# A designed minibinder at the tryptophan-centred face of YraN

A tryptophan lay at the heart of the binding site on the UPF0102 protein YraN, projecting from an alanine-rich helix beside a group of strands. The starting design, a 78-residue minibinder, met this surface with two helices, a short strand and its adjoining loops. Every structure and shift in binding described here was a computational prediction, and none was observed experimentally.

Target sequence: MAQIPARGDCSRQLTRKQAGDAWEAAARRWLESKGLRFIAANVRERGGEIDLIMRDGKTTVFVEVRYRRSGLYGGAAASVTRSKQHKLLHTARLWLARQNGSFDTVDCRFDVLAFTGNEIEWFRDAFNDHS

Starting binder: SPEEEEEEDEEEAQRLLAQMREILRRLERDGASMSEAEQSRYFSRFFRLLQRLIDVLGVSLDDGELSFSEFPNLPDAQ

Modelled complex:
């Protein structure tokens, strides 16, 4: 009886999208409460996505947002794999190029914002283009 | 019944989401005038609701983790 597995799937997918939008908004507002300014969200380029792009003074900040269920909490960059780091670096490079910039001409950094349990941890400069 | 359980889960998910959105509206409207402690309490409540929502939605976590950009497209847990 696949009586409403497709209907259930559509409703669940809509709810997931709404939850993601709410999570994004909360992450953005939290960073704004720390003095950062919003530039863009859900930036897609060939081969990758960036969750949030923010400004911290003169520095452009590319933010990866993550959720972790348990207290199995690692170091600042532990939850972002090298493969994911490469995708984020590539996407950021393409985005900067659209702005007529590069990692050499624009002051940039990559941060990780981790929601662990009911806490938020912010890992500034979690990885860079020299790795 | 499995169909009743799915409807109950979806209703609970929508209730949690509504509460999360209300917190966001409050932070948007009043956040600049809140103390850091007050804002922190609103964010903490939001995260508790998010955790419950992820549990209700049955989202499969990769090594106990979830990337935001992948969230809408992740498979169900089992």

Each candidate was built on and compared with the working design, the best one up to that point. Changes always refer to the binder.

## The binder strand and its flanking loops

The first candidate, p.Leu66Ile, had a neutral predicted effect. Like leucine, isoleucine in the binder's strand lay against target Trp23 and Tyr67 and paired with the Tyr67 backbone, so moving the side-chain branch apparently mattered little. The starting design was retained.

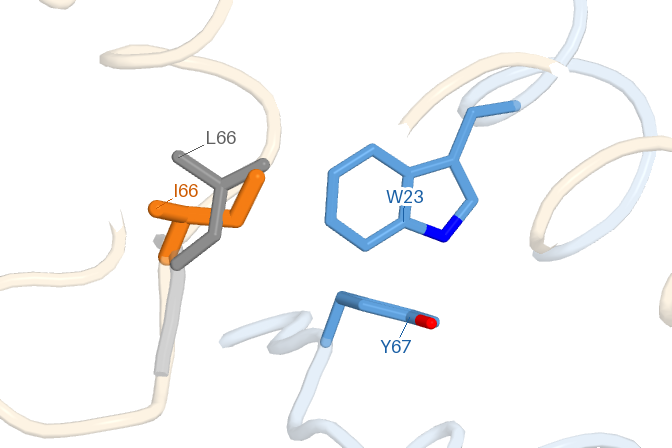
The p.Leu66Ile change beside target Trp23 and Tyr67, with the old side chain gray, the new one orange and target residues blue. Throughout, dashed lines are the polar contacts of just the one model drawn; a bond that most other predictions lack is treated as absent in the text.

With p.Leu61Ile, predicted binding was again essentially unchanged. This loop residue exchanged a contact with target Arg69 for one with Tyr67, seemingly an even trade, and the change was not kept.

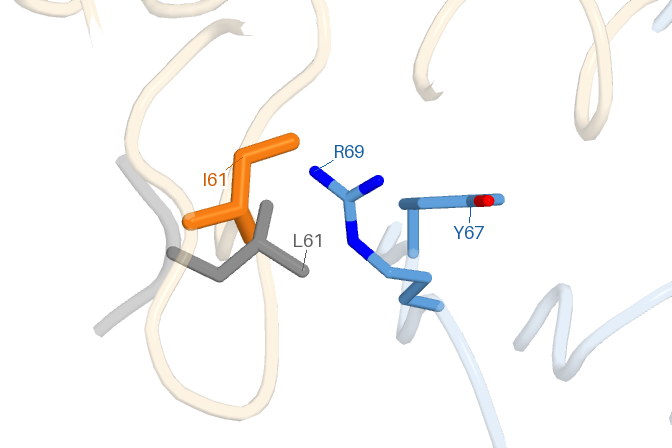
The p.Leu61Ile change with target Tyr67 and Arg69.

The combination p.Asp55Glu + p.Leu66Phe + p.Phe68Arg was predicted to boost binding and became the working design. Binder Arg68, just past the strand, preserved phenylalanine's contacts with target Trp23, Glu24 and Val65 while adding salt bridges to Glu49 and Asp51. Arginine plausibly suited this spot because its long stem can cover nonpolar surface while its tip reaches acids. Binder Phe66 kept leucine's partners, and Glu55 in the second helix lost the salt bridge to target Arg69. No single change could be credited.

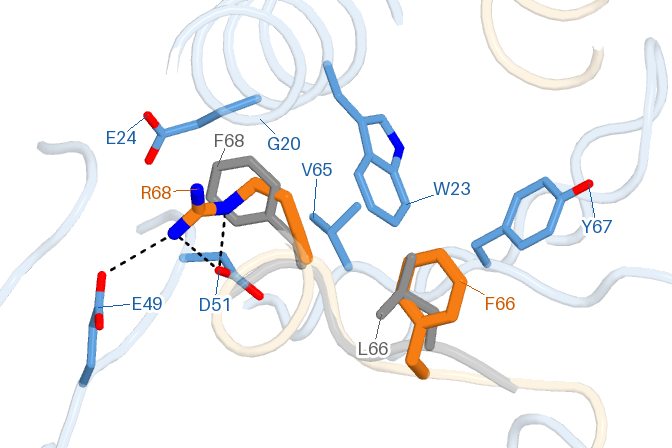
The p.Phe68Arg and p.Leu66Phe changes among target Trp23, Glu24, Glu49, Asp51, Val65 and Tyr67.

## The helical face and the adjoining loop

Next, p.Glu28Asn + p.Phe43Tyr + p.Gln51Arg made no appreciable difference to predicted binding and was set aside. In the second helix, binder Tyr43 stayed against target Arg29 and Trp30, reached Ile120 and hydrogen-bonded to the Trp30 backbone. Binder Asn28 gave up the salt bridge to Arg29, and Arg51 only grazed the target. Gains and losses may have cancelled.

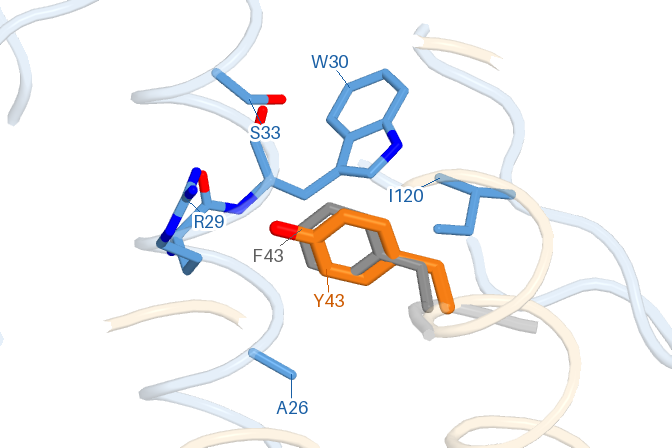
The p.Phe43Tyr change near target Arg29, Trp30 and Ile120.

The predicted effect of p.Leu24Met + p.Ile54Leu + p.Arg68Asn was strongly negative, and the candidate was dropped. Binder Asn68 hydrogen-bonded to target Asp21 but lacked arginine's salt bridges, its contact with Trp23 and its backbone pairing with Val65. In the first helix, binder Met24 left target Ala22 and Ala25, while Leu54 still met Tyr67. The short, polar asparagine was a likely culprit, although methionine may have contributed.

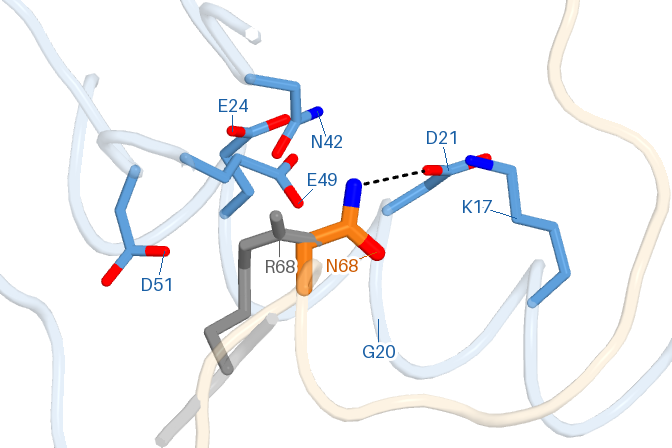
The p.Arg68Asn change with target Gly20, Asp21, Glu24, Glu49 and Asp51.

For p.Phe47Thr, the predicted effect was positive, and the change was carried forward. This residue in the second helix faced the target's turn around Gly117. Threonine kept contact with target Phe115 and Asn118 and exchanged Ile120 for Gly117. Meanwhile, binder Phe43 reached Ile120, Leu50 reached Phe115, and Ser44 hydrogen-bonded to the Asn118 backbone. Removing the bulky ring probably let the helix settle more closely.

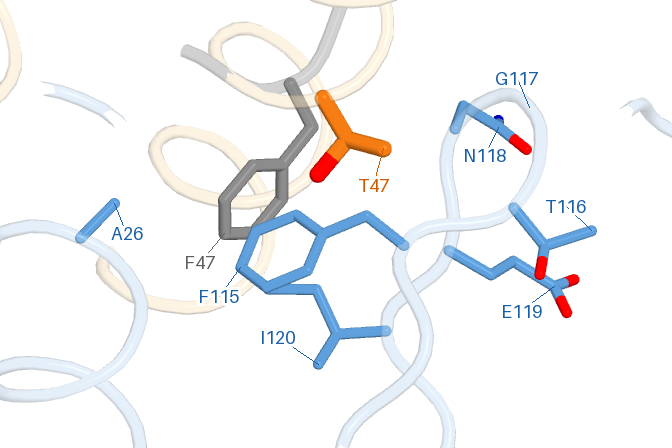
The p.Phe47Thr change beside target Phe115, Gly117, Asn118 and Ile120.

## The strand region and the second helix

Predicted binding held steady with p.Ser44Ala + p.Phe66Ile + p.Arg68Leu, which was not adopted. Binder Ala44 lost the hydrogen bond to target Asn118, and Ile66 lost contact with Trp23. Binder Leu68 could form no salt bridge, but still covered Trp23 and paired with the Val65 backbone. This suggested that a charge at position 68 was dispensable when the packing and backbone pairing survived.

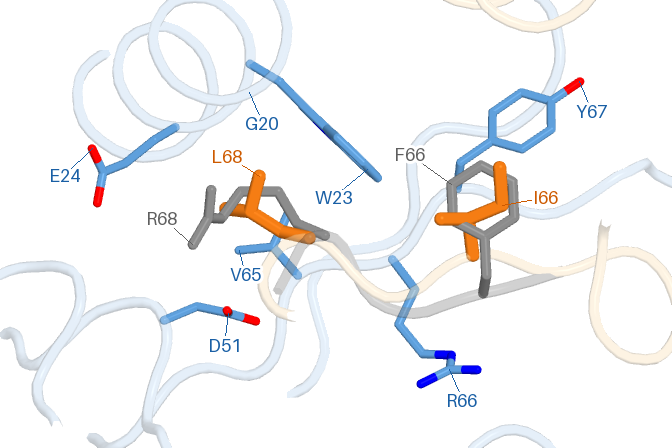
The p.Arg68Leu and p.Phe66Ile changes with target Trp23, Glu24, Asp51, Val65 and Tyr67.

The change p.Asp63Gly was predicted to be neutral. Aspartate in this binder loop had only brushed target Leu72, so glycine removed little from the interface. The working design stood.

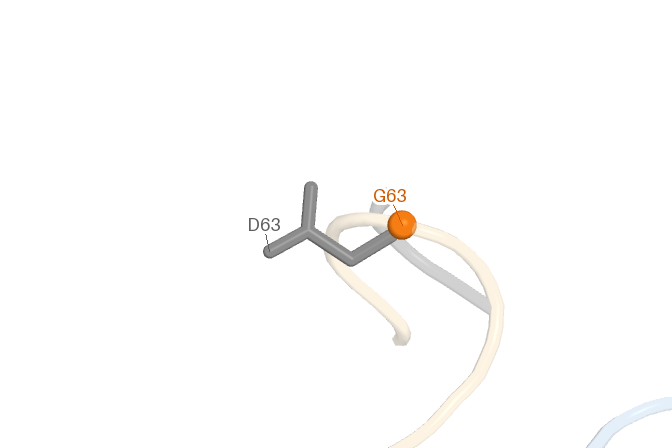
The p.Asp63Gly change, with no target residue near enough to be drawn.

The candidate p.Ser44Gly + p.Thr47Val + p.Ser67Lys neither boosted nor diminished predicted binding, and was left behind. Binder Val47, similar in shape to threonine, remained against target Phe115 and Asn118, suggesting that the hydroxyl was not essential. Binder Gly44 lost the hydrogen bond to Asn118, while Lys67 in the strand touched target Glu64 without serine's hydrogen bonds to Glu64 and Arg66.

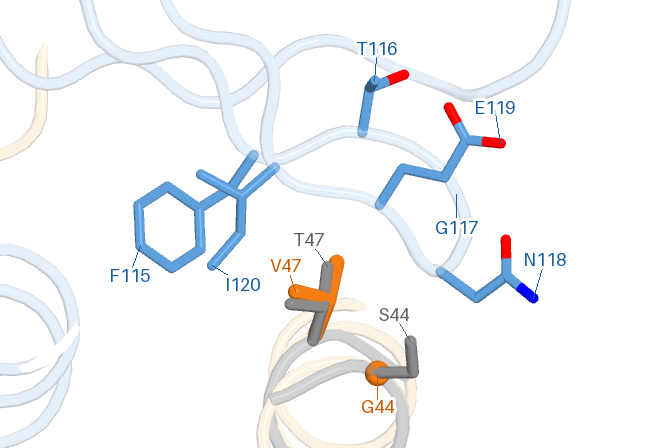
The p.Thr47Val and p.Ser44Gly changes along target Phe115 to Ile120.

The set p.Gly64Phe + p.Glu65Arg + p.Phe71His was predicted to diminish binding and was discarded. Binder Glu65 had formed salt bridges with target Arg66 and Arg68, whereas arginine there brought a positive charge near target Lys84. Binder Phe64 met Ala19 and Trp23 in place of glycine's backbone bond to target Arg69, and His71 left the patch of Arg16, Ala19 and Trp23. The binder moved, and its Phe66 no longer paired with target Tyr67. Any of these changes could have unseated the strand.

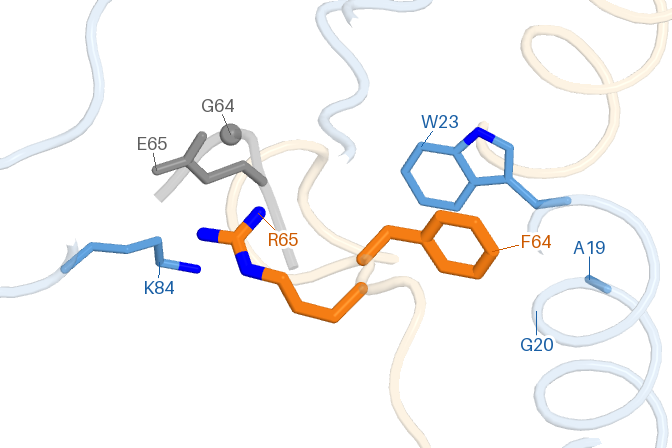
The p.Glu65Arg and p.Gly64Phe changes near target Ala19, Trp23 and Lys84, with the old binder superposed on the new pose.

## The helices and the C-terminal loop

For p.Thr47Leu + p.Leu57Glu + p.Asp76Tyr, the predicted effect was negligible, and the working design remained. Binder Leu47 spread further along the target's turn, while Ser44 lost its hydrogen bond there. Binder Tyr76 rested against target Arg12 and Arg16 without aspartate's salt bridges. Binder Glu57, which left Thr15, formed its own bridge to Arg16 and perhaps compensated.

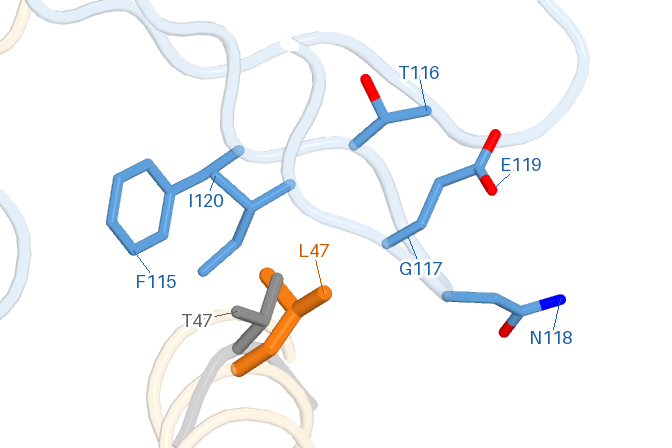
The p.Thr47Leu change along target Phe115 to Ile120.

Predicted binding was indifferent to p.Pro72Asp, which was not kept. Proline in this binder loop had only skimmed target Arg16 and Lys17, and aspartate stayed peripheral, forming no salt bridge despite its complementary charge.

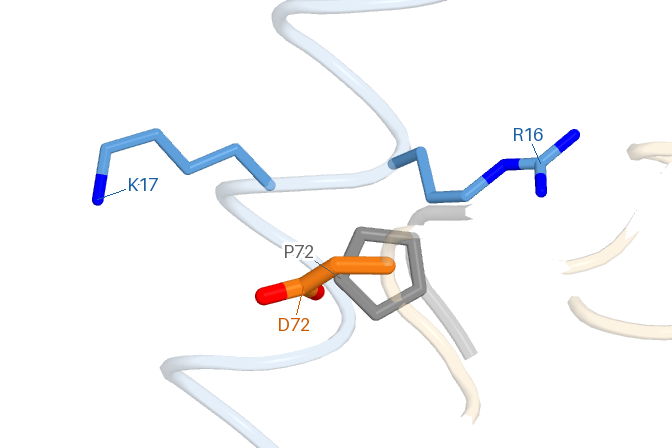
The p.Pro72Asp change near target Arg16 and Lys17.

The combination p.Glu10Arg + p.Phe66Met + p.Asp76Leu left predicted binding about level and was passed over. Binder Met66 reproduced phenylalanine's contacts with target Trp23 and Tyr67. Binder Arg10 traded target Ser11 for Gly8 and approached the like-charged Arg12, while Leu76 lost the salt bridges to Arg12 and Arg16. Charge pairing at this edge, possibly weakened by solvent exposure, seemed to count for little.

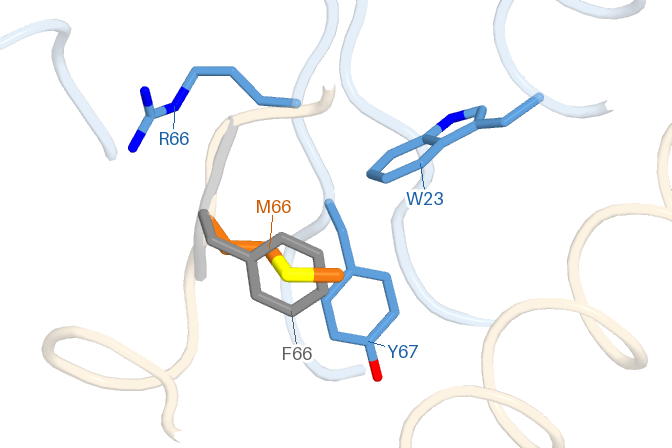
The p.Phe66Met change with target Trp23, Arg66 and Tyr67.

The single change p.Leu24Phe had a negative predicted effect and was rejected. Leucine in the binder's first helix had nestled against target Ala22, Ala25 and Ala26, but phenylalanine reached only Ala25. Binder Glu28 also lost its packing against Arg29. The rigid ring apparently fitted this shallow surface poorly, and methionine had likewise covered only part of it.

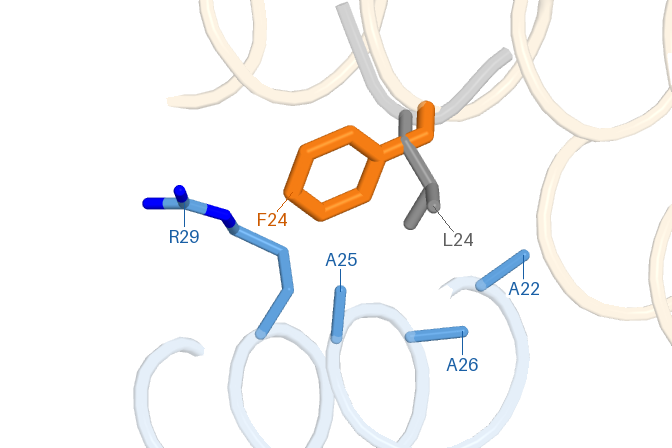
The p.Leu24Phe change facing target Ala22, Ala25, Ala26 and Arg29.

No clear predicted effect followed from p.Glu10Leu, so it was not retained. Leucine, early in the first helix, kept the contact with target Ser11 and added Arg12, while binder Glu6 lost its salt bridge to Arg12. The position appeared tolerant of very different side chains.

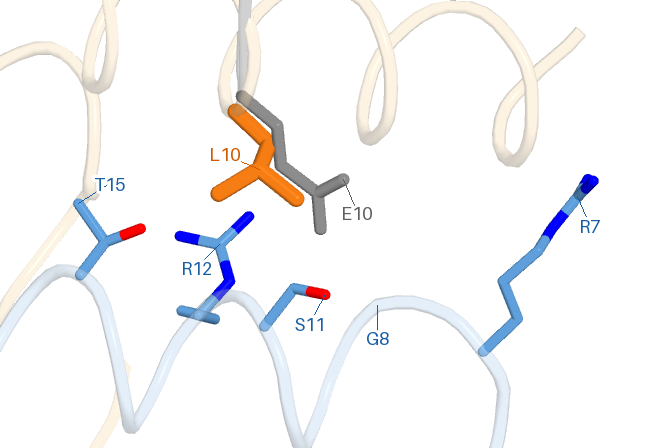
The p.Glu10Leu change near target Ser11, Arg12 and Thr15.

The change p.Pro72Lys was neutral for predicted binding and was not taken up. Like proline, lysine made only glancing contact with target Arg16 and Lys17. This loop position was probably too peripheral for either charge to matter.

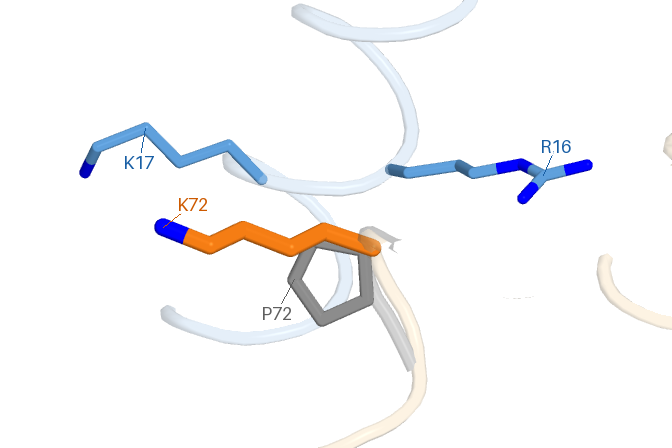
The p.Pro72Lys change near target Arg16 and Lys17.

The candidate p.Gln14His + p.Leu50Val + p.Glu65Lys was predicted to diminish binding sharply and was abandoned. Binder Lys65 lost glutamate's salt bridges to target Arg66 and Arg68 and its hydrogen bond to Ser79. The shorter Val50 met target Tyr67 instead of Trp23 and Phe115, and His14 lost glutamine's hydrogen bonds to Thr15 and Gln18. The binder again changed position. A second charge reversal at position 65 strengthened the case for an acid there, though neither was tested alone.

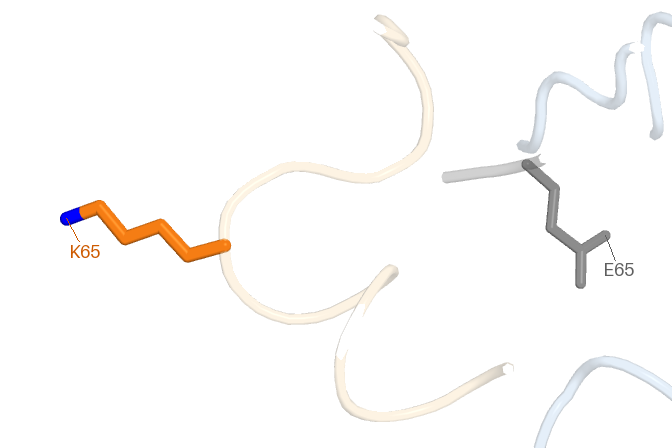
The p.Glu65Lys change, with the old binder superposed on the new pose and no target residue near enough to be drawn.

With p.Gln14His + p.Leu57Arg + p.Ser69Arg, the predicted effect was negative, and the working design was kept. Binder Arg69 gained salt bridges to target Asp51 and Glu64 in place of serine's hydrogen bond to Lys84. However, binder Arg57 lost leucine's contact with Thr15, and His14 bonded to the Arg12 backbone instead of Thr15 and Gln18. Binder Leu17 and Arg21 also lost contacts, so a looser fit along the target helix may have outweighed the new bridges.

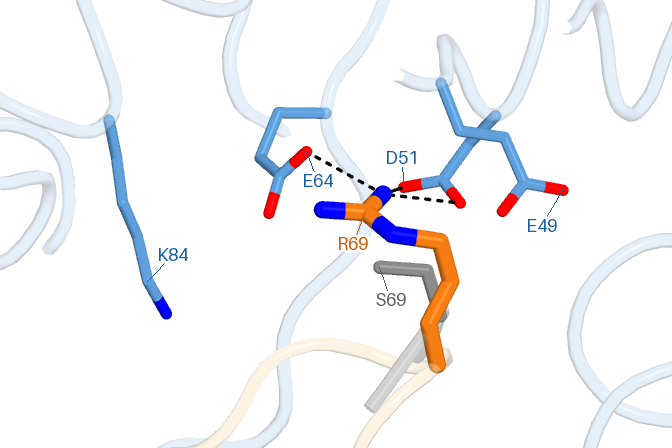
The p.Ser69Arg change among target Glu49, Asp51, Glu64 and Lys84.

## The interface as a whole

The best design carried p.Phe47Thr + p.Asp55Glu + p.Leu66Phe + p.Phe68Arg. It was predicted to bind better than the starting design, and its interface was modelled with confidence.

Final binder: SPEEEEEEDEEEAQRLLAQMREILRRLERDGASMSEAEQSRYFSRFTRLLQRLIEVLGVSLDDGEFSRSEFPNLPDAQ

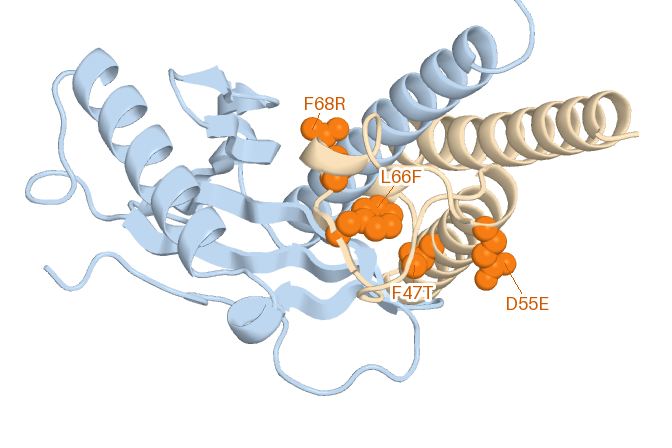
The final complex, with the target pale blue, the binder pale orange and side chains differing from the start shown as orange spheres.

The predictions favored a nonpolar enclosure around target Trp23, supplied by binder Phe46, Leu50, Phe66, Phe71 and the stem of Arg68. They also favored keeping the backbone pairing of binder residues 64, 66 and 68 with target Arg69, Tyr67 and Val65. Position 66 accepted several hydrophobic side chains. Position 68 suited arginine, which also reached the target's acids, although leucine was tolerated in combination.

On the binder's helices, fit appeared to matter more than bulk. Leucine was preferred at position 24 against the target's alanines. Threonine outperformed phenylalanine at position 47, where valine and leucine were also tolerated alongside other changes. Binder positions 10, 63, 72 and 76 were permissive.

The clearest features to avoid were phenylalanine at binder positions 24 and 47. Evidence from combined changes also argued for keeping Glu65 opposite the target's arginines and Gln14 beside its Thr15 and Gln18, and against a short polar residue at position 68 or changes that withdrew Leu50 or Phe71 from target Trp23.